The target is NAD kinase (nadK) from Syntrophomonas wolfei subsp. wolfei.

Target sequence: MKIILVNNRFKENTEKKAQEIAGQLSALNVEVIIDNGLDEPYAGTVDFIMVLGGDGTMLRAARRYGQRAIPVLGVNMGTVGFLSNIEINELAEYLPLILREEYSLEARMMLEVAVFQQQSLLTRVFCLNELLLRSNSPRMLSFALEISGQKLEPYRGDGLIVSTTTGSTAYSLSAGGPIADPQLDAFIVTPVASHIINKRPLVVSPEREISLHLLEEREAIIGIDGQIKMDFGAENRVLIKRAPHPLLMVNLKAKPFFTSIDRSLQRQ

Starting antibody Fv: VH: QVQLVESGGGVVQPGRSLRLSCTASGFTFSSMNVHWVRQAPGKGLEWVAAITYEGSNTYYAESVKGRFTISRDNSKNILFLQMDSLRLEDTAVYYCAKDRIYYSTAWYGMDVWGQGTLVTFSS VL: DIQMTQSPSSVSASVGDRVTITCRASQGIRDWLNWYQQKPGKAPKLLISAAKRRQSGVPSRFSGSGSGSDFTLTISSLQPEDFATYYCQQDNNDPLTFGGGTKVEHK

Backbone model:
Amino acid sequence: MKIILVNNRFKENTEKKAQEIAGQLSALNVEVIIDNGLDEPYAGTVDFIMVLGGDGTMLRAARRYGQRAIPVLGVNMGTVGFLSNIEINELAEYLPLILREEYSLEARMMLEVAVFQQQSLLTRVFCLNELLLRSNSPRMLSFALEISGQKLEPYRGDGLIVSTTTGSTAYSLSAGGPIADPQLDAFIVTPVASHIINKRPLVVSPEREISLHLLEEREAIIGIDGQIKMDFGAENRVLIKRAPHPLLMVNLKAKPFFTSIDRSLQRQ
Amino acid sequence: QVQLVESGGGVVQPGRSLRLSCTASGFTFSSMNVHWVRQAPGKGLEWVAAITYEGSNTYYAESVKGRFTISRDNSKNILFLQMDSLRLEDTAVYYCAKDRIYYSTAWYGMDVWGQGTLVTFSS
Amino acid sequence: DIQMTQSPSSVSASVGDRVTITCRASQGIRDWLNWYQQKPGKAPKLLISAAKRRQSGVPSRFSGSGSGSDFTLTISSLQPEDFATYYCQQDNNDPLTFGGGTKVEHK
Repeated sequence: MKIILVNNRFKENTEKKAQEIAGQLSALNVEVIIDNGLDEPYAGTVDFIMVLGGDGTMLRAARRYGQRAIPVLGVNMGTVGFLSNIEINELAEYLPLILREEYSLEARMMLEVAVFQQQSLLTRVFCLNELLLRSNSPRMLSFALEISGQKLEPYRGDGLIVSTTTGSTAYSLSAGGPIADPQLDAFIVTPVASHIINKRPLVVSPEREISLHLLEEREAIIGIDGQIKMDFGAENRVLIKRAPHPLLMVNLKAKPFFTSIDRSLQRQ
Repeated sequence: QVQLVESGGGVVQPGRSLRLSCTASGFTFSSMNVHWVRQAPGKGLEWVAAITYEGSNTYYAESVKGRFTISRDNSKNILFLQMDSLRLEDTAVYYCAKDRIYYSTAWYGMDVWGQGTLVTFSS
Repeated sequence: DIQMTQSPSSVSASVGDRVTITCRASQGIRDWLNWYQQKPGKAPKLLISAAKRRQSGVPSRFSGSGSGSDFTLTISSLQPEDFATYYCQQDNNDPLTFGGGTKVEHK
């Protein structure tokens, strides 16, 4: 059995704890690959991914490995989030179940994001929470939103968020979007500081294709899961679809989404 | 240079057929939507047809539905308009034009036009 | 089909005049209206997209305004090269439709 152990090198105690867990797994004849964010994603075959840390570490793991249909377990290191399943002090209790593959999986929709410069593909990335388009200057953006070939009235404001239901509790929420049940597959399209009074958040079928481009020259940024950013200008276009594969989240311990909402949001 | 060049216009008899071609150069043809627009002598512009960049969807003005067929060959960078059951009312200069936004399935304005090809009728 | 009604059909004007051309849609088209300029014997040129967005290389004397069903193209100070026919065109709905045109002529 081969496991990737994902941590954040710069978070307190996660590197030390990752080495301790790797040692425990090695004593059980489990091969462990540590991904601390510094190297390229591990390219070889693995059976399981264990994420040590909060939601941010899970987002990086999802972007790196989410399209490979590998079970991913979130292990909380002390701060409550939306994406962890068990606590670090419970890992020893659940480890036999992990090794015997006695757990259920919850699918979480991901976004596939393609950014173009004119006709050339610049990048293709997958994300768990959201794409953010925002102004990179004091001036507002004027931009077009297209949903499966259907144009809306031009947007004018600071930007737009296209999120998954999992991402509904992240930037989309702060911009006025709804909290969504992460078991639903949908896009949530949330304007950021719109000057158009009737621009409301939209909940959109996951079968739609969403695209964005600027209607006039402005400096803008595309943000991915709040962790990757790239410049975006009048010659760029972004296309957004449901990713081919969902993130497969391991469920060892019941963690009711709705009873934990207030506690998780208080961290923000 | 971005360029569109129409060909295939000429003098025909009513009820006959004609195929117009539009050759594209200076850009990736398969990345953009394209249109046919016509203008009768001394008259205004009339949109005729459009086709999406992959060729999957076609759209027509009511005046030409069932008689005209728009198509494209992305491997050869050519747009076509097959015009069947031609009528005197079809007398016009026919322009091909590209939409301004790449990789879209919607329309945002026609920013590059050919010089047009004339279709007229003999008595 | 959305009918696009332009007025006036022609305007006699002098260099330096302010020229205003109107375009009305038979139903709401939000901001999805384009303006084109056409000189005799030439293909049309896109001036303005999305009601108000001047295209690259278009002089600032050209401006678009309006939303919904009523739109205006304004030339703030007519220049000799602006004598032409102007067309509005909606791309909100299929089929795409043009207005009848407005000819701006030298007085």

All structures and binding effects described here are computed, not measured.

## Variant 1

Heavy-chain (HC) W107->M and light-chain (LC) W32->E, numbered sequentially along each chain, sharply decrease predicted affinity. In the parent sequence, the HC W107 backbone hydrogen-bonds to target K151, while LC W32 lies against target K151 and P154. The variant cannot be placed reliably, perhaps for want of that aromatic cover. Only variants that rank better replace the parent sequence.

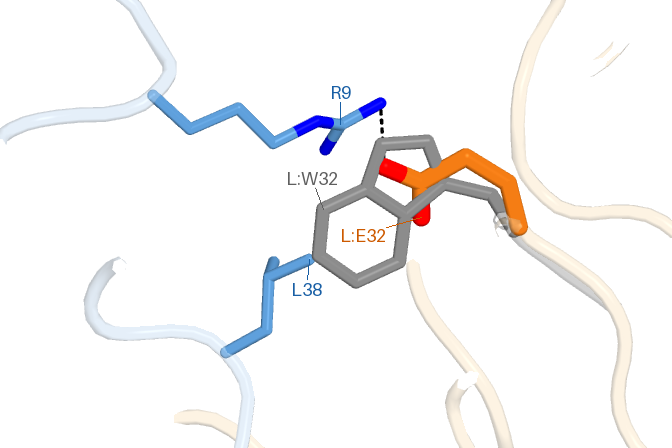
LC W32->E with target R9 and L38, the old binder overlaid on the new pose (old side chain gray, new orange, target blue). The close-ups each come from a single predicted structure, whose polar contacts are dashed; some don't hold up in repeat predictions, and the text doesn't count them.

## Variant 2

With HC T105->S and HC W107->L, the design ranks far worse. The threonine hydrogen-bonds to target E146 and G149, and the tryptophan backbone to target K151. Both replacements could in principle keep these bonds, yet no dependable complex emerges, so the contacts leave the loss unexplained.

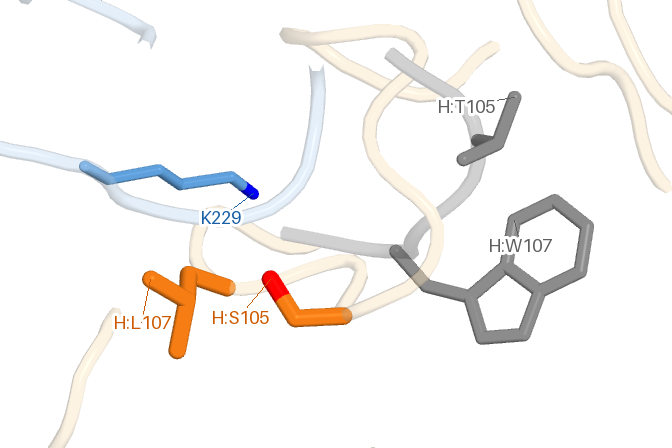
HC T105->S and HC W107->L with target K229, the old binder overlaid on the new pose.

## Variant 3

Pairing HC W107->F with LC R30->K increases predicted affinity. Phenylalanine retains the backbone bond to target K151. Lysine still rests on target L152 and E153 but lacks arginine's bond to the target K151 backbone. Nothing in these contacts accounts for the gain. Both mutations enter the parent sequence.

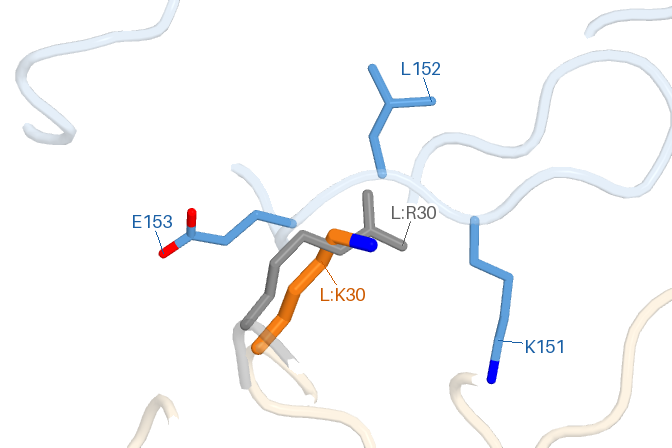
LC R30->K with target K151, L152 and E153.

## Variant 4

HC F107->W and HC Y108->H together rank far worse. The parent tyrosine hydrogen-bonds to target E146 and lies against target K151 and H213; the variant's binding mode is uncertain. Since the starting design accommodates the tryptophan, suspicion falls on histidine, which may be too short to bridge these residues.

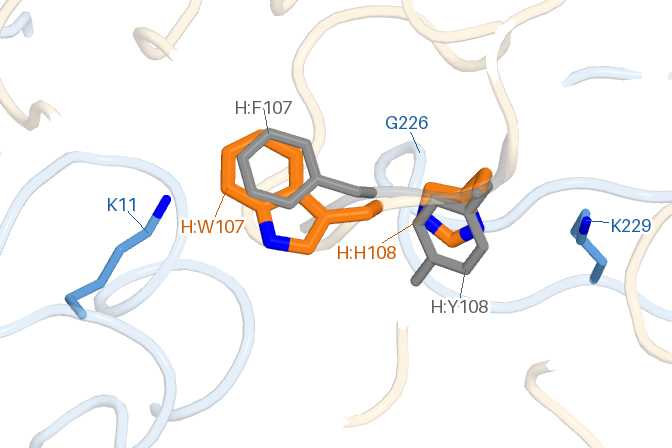
HC Y108->H and HC F107->W with target K11, G226 and K229, the old binder overlaid on the new pose.

## Variant 5

Combining HC S104->N with HC T105->W decreases predicted affinity steeply. The serine hydrogen-bonds to target E146, whereas the threonine now only grazes target E146, S148 and G149. With no reliable model of the variant, a disrupted serine bond and crowding by tryptophan are both plausible.

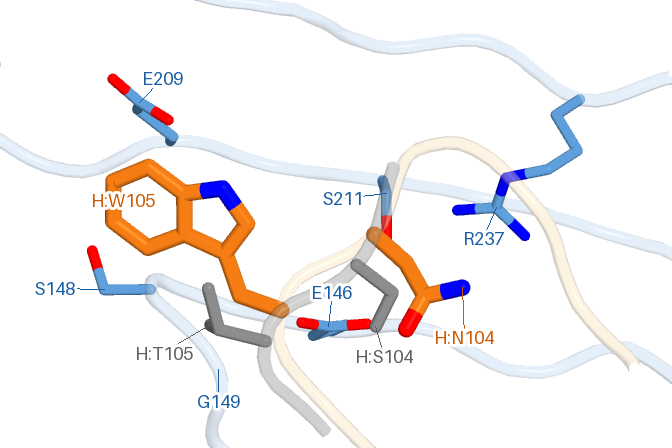
HC T105->W and HC S104->N with target E146, S148, G149 and E209.

## Variant 6

The variant carrying HC Y103->V and LC K30->Q ranks far worse. The tyrosine lies against target F116 and Q119 and hydrogen-bonds to target Q119 and R237; the lysine contacts target L152 and E153. The new contacts are uncertain, but valine probably lacks the reach to replace the ring.

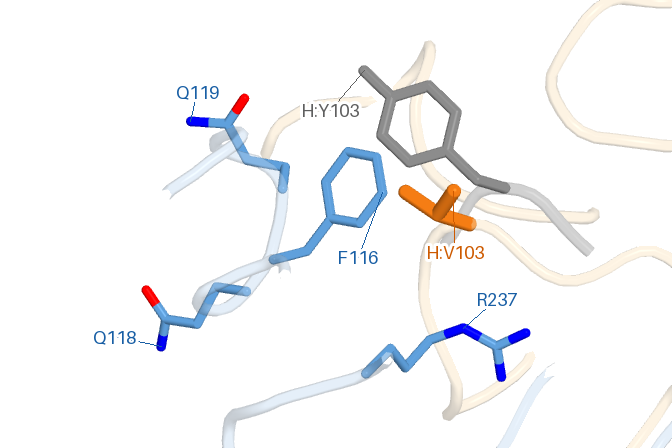
HC Y103->V with target F116, Q118, Q119 and R237.

## Variant 7

With HC T105->H, LC S49->Y and LC D94->R, predicted affinity increases. Histidine replaces glancing contacts with a hydrogen bond to target E209 and a backbone bond to target E146. Neither LC position previously has a steady partner; now arginine bonds to the target G149 backbone and the framework tyrosine brushes target L215. Elsewhere, LC R53 gains a hydrogen bond to target S142 and a salt bridge to target E216, though it nears the like-charged target R156. Longer reach may help, but no single mutation can be credited. All three carry forward.

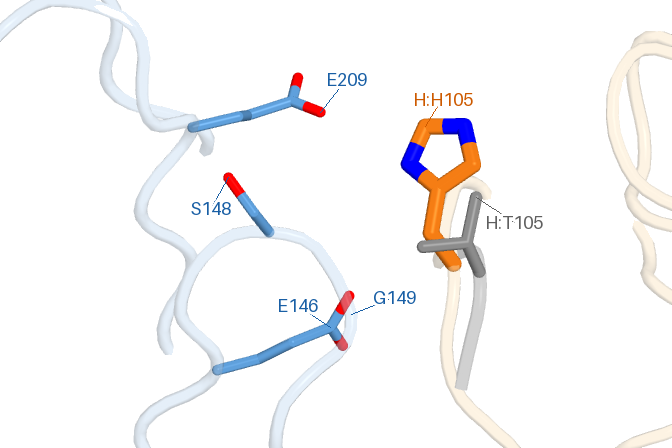
HC T105->H with target E146, S148, G149 and E209.

## Variant 8

HC S104->L, LC Y49->S and LC R94->D yield a design that ranks far worse. Its placement is unreliable. Leucine cannot reproduce serine's hydrogen bond to target E146, and the reversions remove side chains reaching target L215 and G149. As in variant 5, losing the small hydroxyl group is a possible cause.

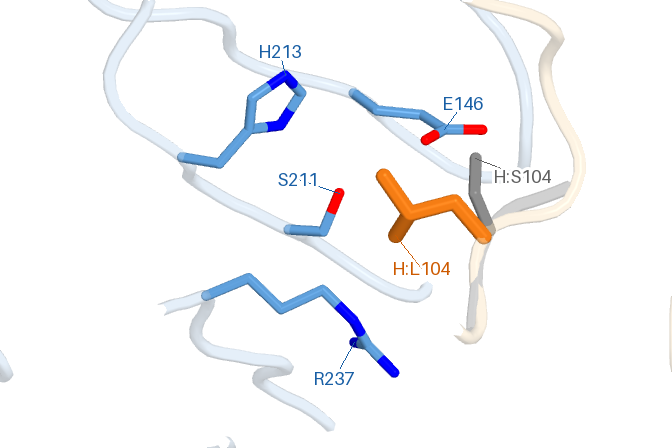
HC S104->L with target E146, S211, H213 and R237.

## Variant 9

When HC Y103->K accompanies LC Y49->S and LC R94->D, predicted affinity decreases greatly. No trustworthy complex results. Flexible, charged lysine seems a poor substitute for a ring against target F116 and Q119, although the reversions near target L215 and G149 may contribute.

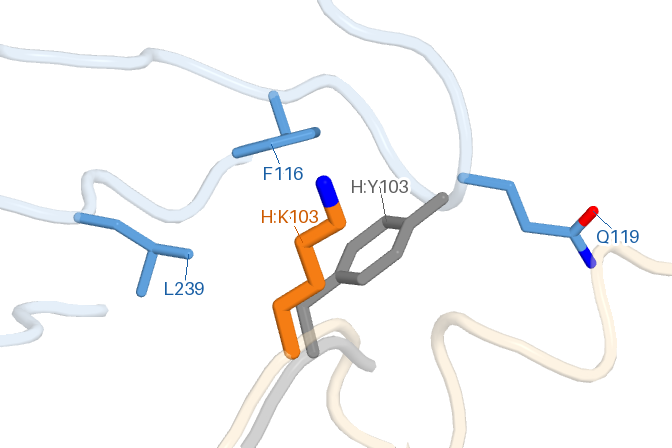
HC Y103->K with target F116, Q119 and L239.

## Variant 10

LC D31->S alone ranks better. Aspartate places a negative charge beside target E153; serine instead hydrogen-bonds to that glutamate through side chain and backbone, keeping contact with target P154. HC Y102 also settles against target F116. Exchanging repulsion for hydrogen bonding likely explains the gain, and the mutation joins the parent sequence.

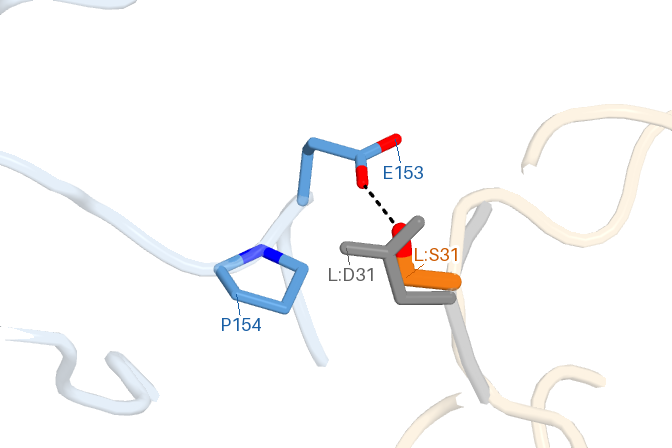
LC D31->S with target E153 and P154.

## Variant 11

HC M32->S with LC S31->I decreases predicted affinity. Methionine's faint contact with target Q119 disappears, and isoleucine touches target P154 but forfeits the bonds to target E153. HC Y102 loses interactions with target F116, Q118 and E235. New bonds from HC T28 to target Q119 and HC S104 to target R237 apparently fail to compensate.

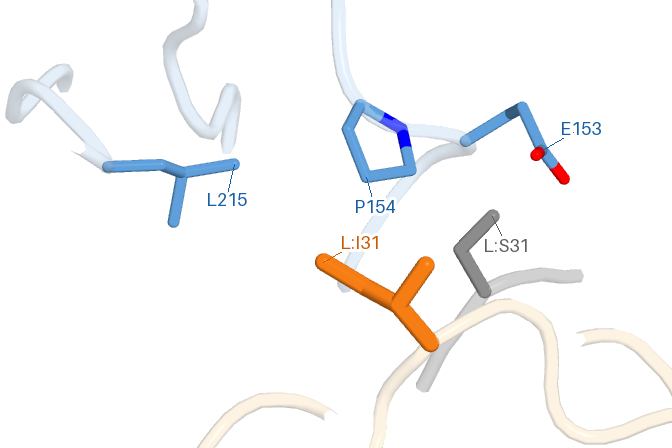
LC S31->I with target E153, P154 and L215.

## Variant 12

After HC Y108->V and LC W32->L, the design ranks far worse. Both parent rings contact target K151. The tyrosine also bonds to target E146, while the tryptophan covers target A144, P154 and L215 and bonds to the target L152 backbone. The new arrangement is uncertain, but hydrophobicity alone seems insufficient for this pair.

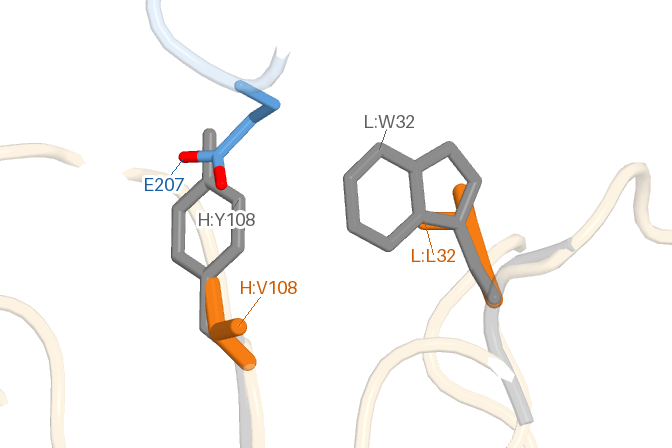
LC W32->L and HC Y108->V with target E207, the old binder overlaid on the new pose.

## Variant 13

Introducing HC M32->F and LC R53->F increases predicted affinity. HC F32 rests against target Q119, which methionine only skims. LC F53 lies across target S142, L215 and E216, giving up arginine's hydrogen bond and salt bridge but removing a positive charge near target R156. LC Y49 also closes onto target L215. Better packing and less repulsion may outweigh the lost bonds. Both mutations are retained.

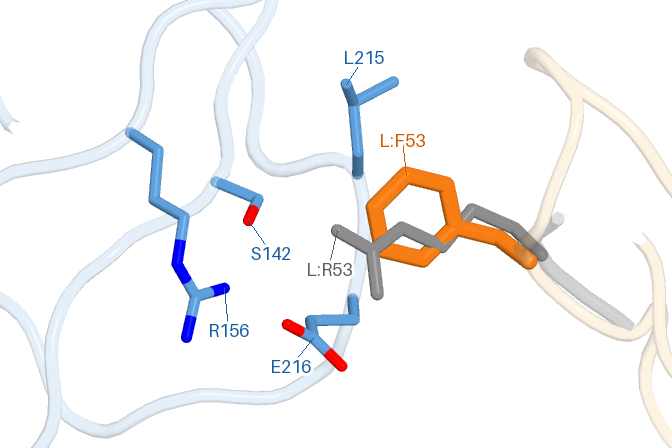
LC R53->F with target S142, R156, L215 and E216.

## Variant 14

HC Y102->N plus HC A106->K ranks far worse. The tyrosine nestles among target F116, Q118, Q119 and R237, bonding to the backbones of target Q118, E235 and R237. The alanine fits against target E146, G149 and K151. No convincing complex is predicted: asparagine may leave a gap, and lysine may crowd or repel target K151.

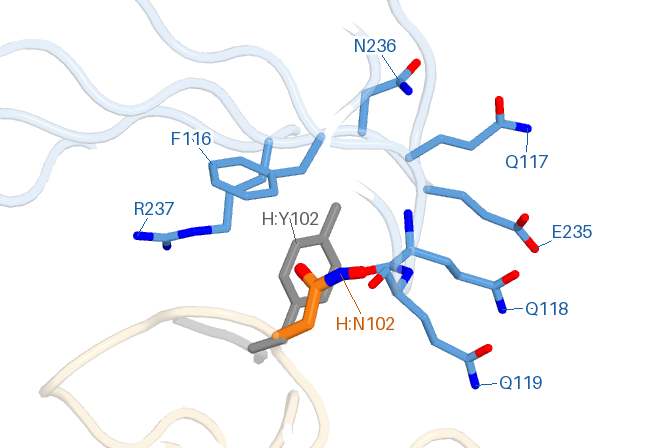
HC Y102->N with target F116, Q118, Q119, E235 and R237.

## Variant 15

With LC A50->M and LC R94->Y, predicted affinity decreases. Where alanine only grazes target L215, methionine covers it and target P154, but LC W32 and LC Y49 lose their packing on that leucine. LC S31 loses its backbone bond to target E153, and LC Y94 merely brushes target G149 instead of bonding. Methionine may be displacing useful neighbors, though either mutation could be responsible.

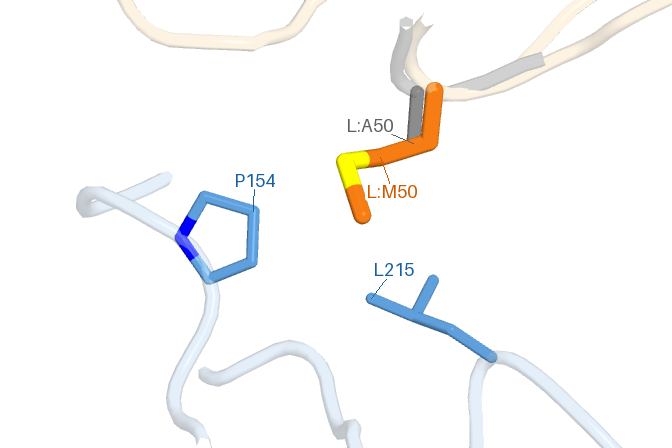
LC A50->M with target P154 and L215.

## Variant 16

The combination of HC F32->Y and LC W32->E ranks far worse. Tyrosine adds a hydrogen bond to target Q119 and glutamate forms a salt bridge with target K151, but tryptophan's coverage of target A144, L152, P154 and L215 vanishes. Despite new bonds elsewhere, HC I101, HC Y102 and HC Y103 lose interactions with target R237 or Q119. Charge pairing seems a poor exchange for the broad ring.

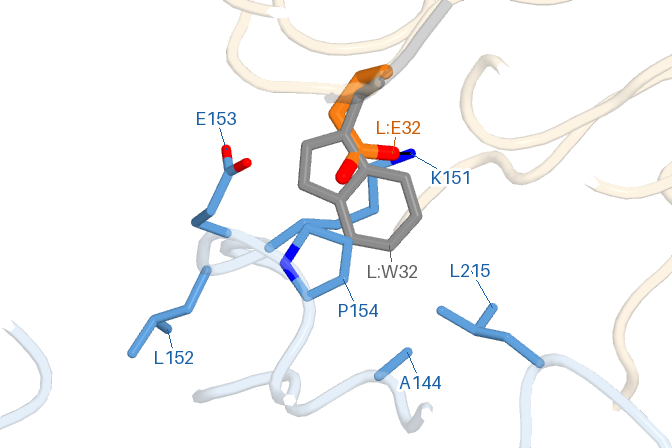
LC W32->E with target A144, K151, L152, P154 and L215.

## What the predictions favor

Variant 13 is best overall and ranks far better than the start. Its confidently modelled complex includes HC M32->F, HC T105->H, HC W107->F, LC R30->K, LC D31->S, LC S49->Y, LC R53->F and LC D94->R.

Final antibody Fv: VH: QVQLVESGGGVVQPGRSLRLSCTASGFTFSSFNVHWVRQAPGKGLEWVAAITYEGSNTYYAESVKGRFTISRDNSKNILFLQMDSLRLEDTAVYYCAKDRIYYSHAFYGMDVWGQGTLVTFSS VL: DIQMTQSPSSVSASVGDRVTITCRASQGIKSWLNWYQQKPGKAPKLLIYAAKFRQSGVPSRFSGSGSGSDFTLTISSLQPEDFATYYCQQDNNRPLTFGGGTKVEHK

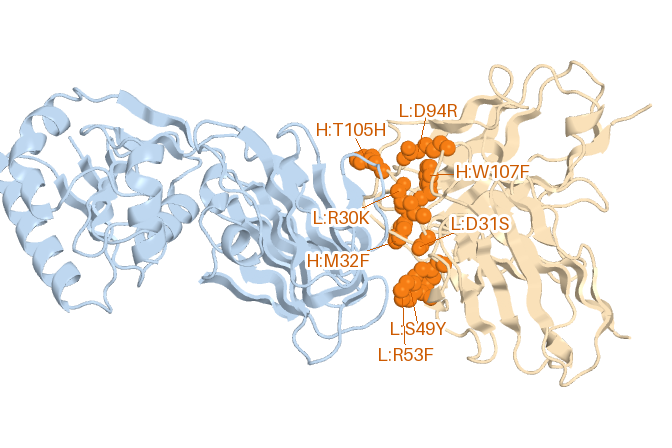
The final complex, with the target pale blue, the binder pale orange and side chains that differ from the start as orange spheres.

The predictions favor an aromatic interface built on the third HC and first LC binding loops. HC Y102 and HC Y103 engage target F116, Q119 and R237, while HC Y108 and LC W32 lie against target K151, which pairs with LC D91. Small hydroxyl side chains suit the target's glutamates: HC S104 for target E146 and LC S31 for target E153. Only the LC S31 preference rests on an isolated mutation.

Around this core, the better-ranked designs place phenylalanine at HC 32, HC 107 and LC 53, tyrosine at LC 49, histidine at HC 105, and a long hydrogen-bond donor, arginine, at LC 94. The predictions argue against replacing the core rings with aliphatic or charged groups, enlarging HC S104, HC A106 or LC A50, and adding like charges beside target E153 or R156.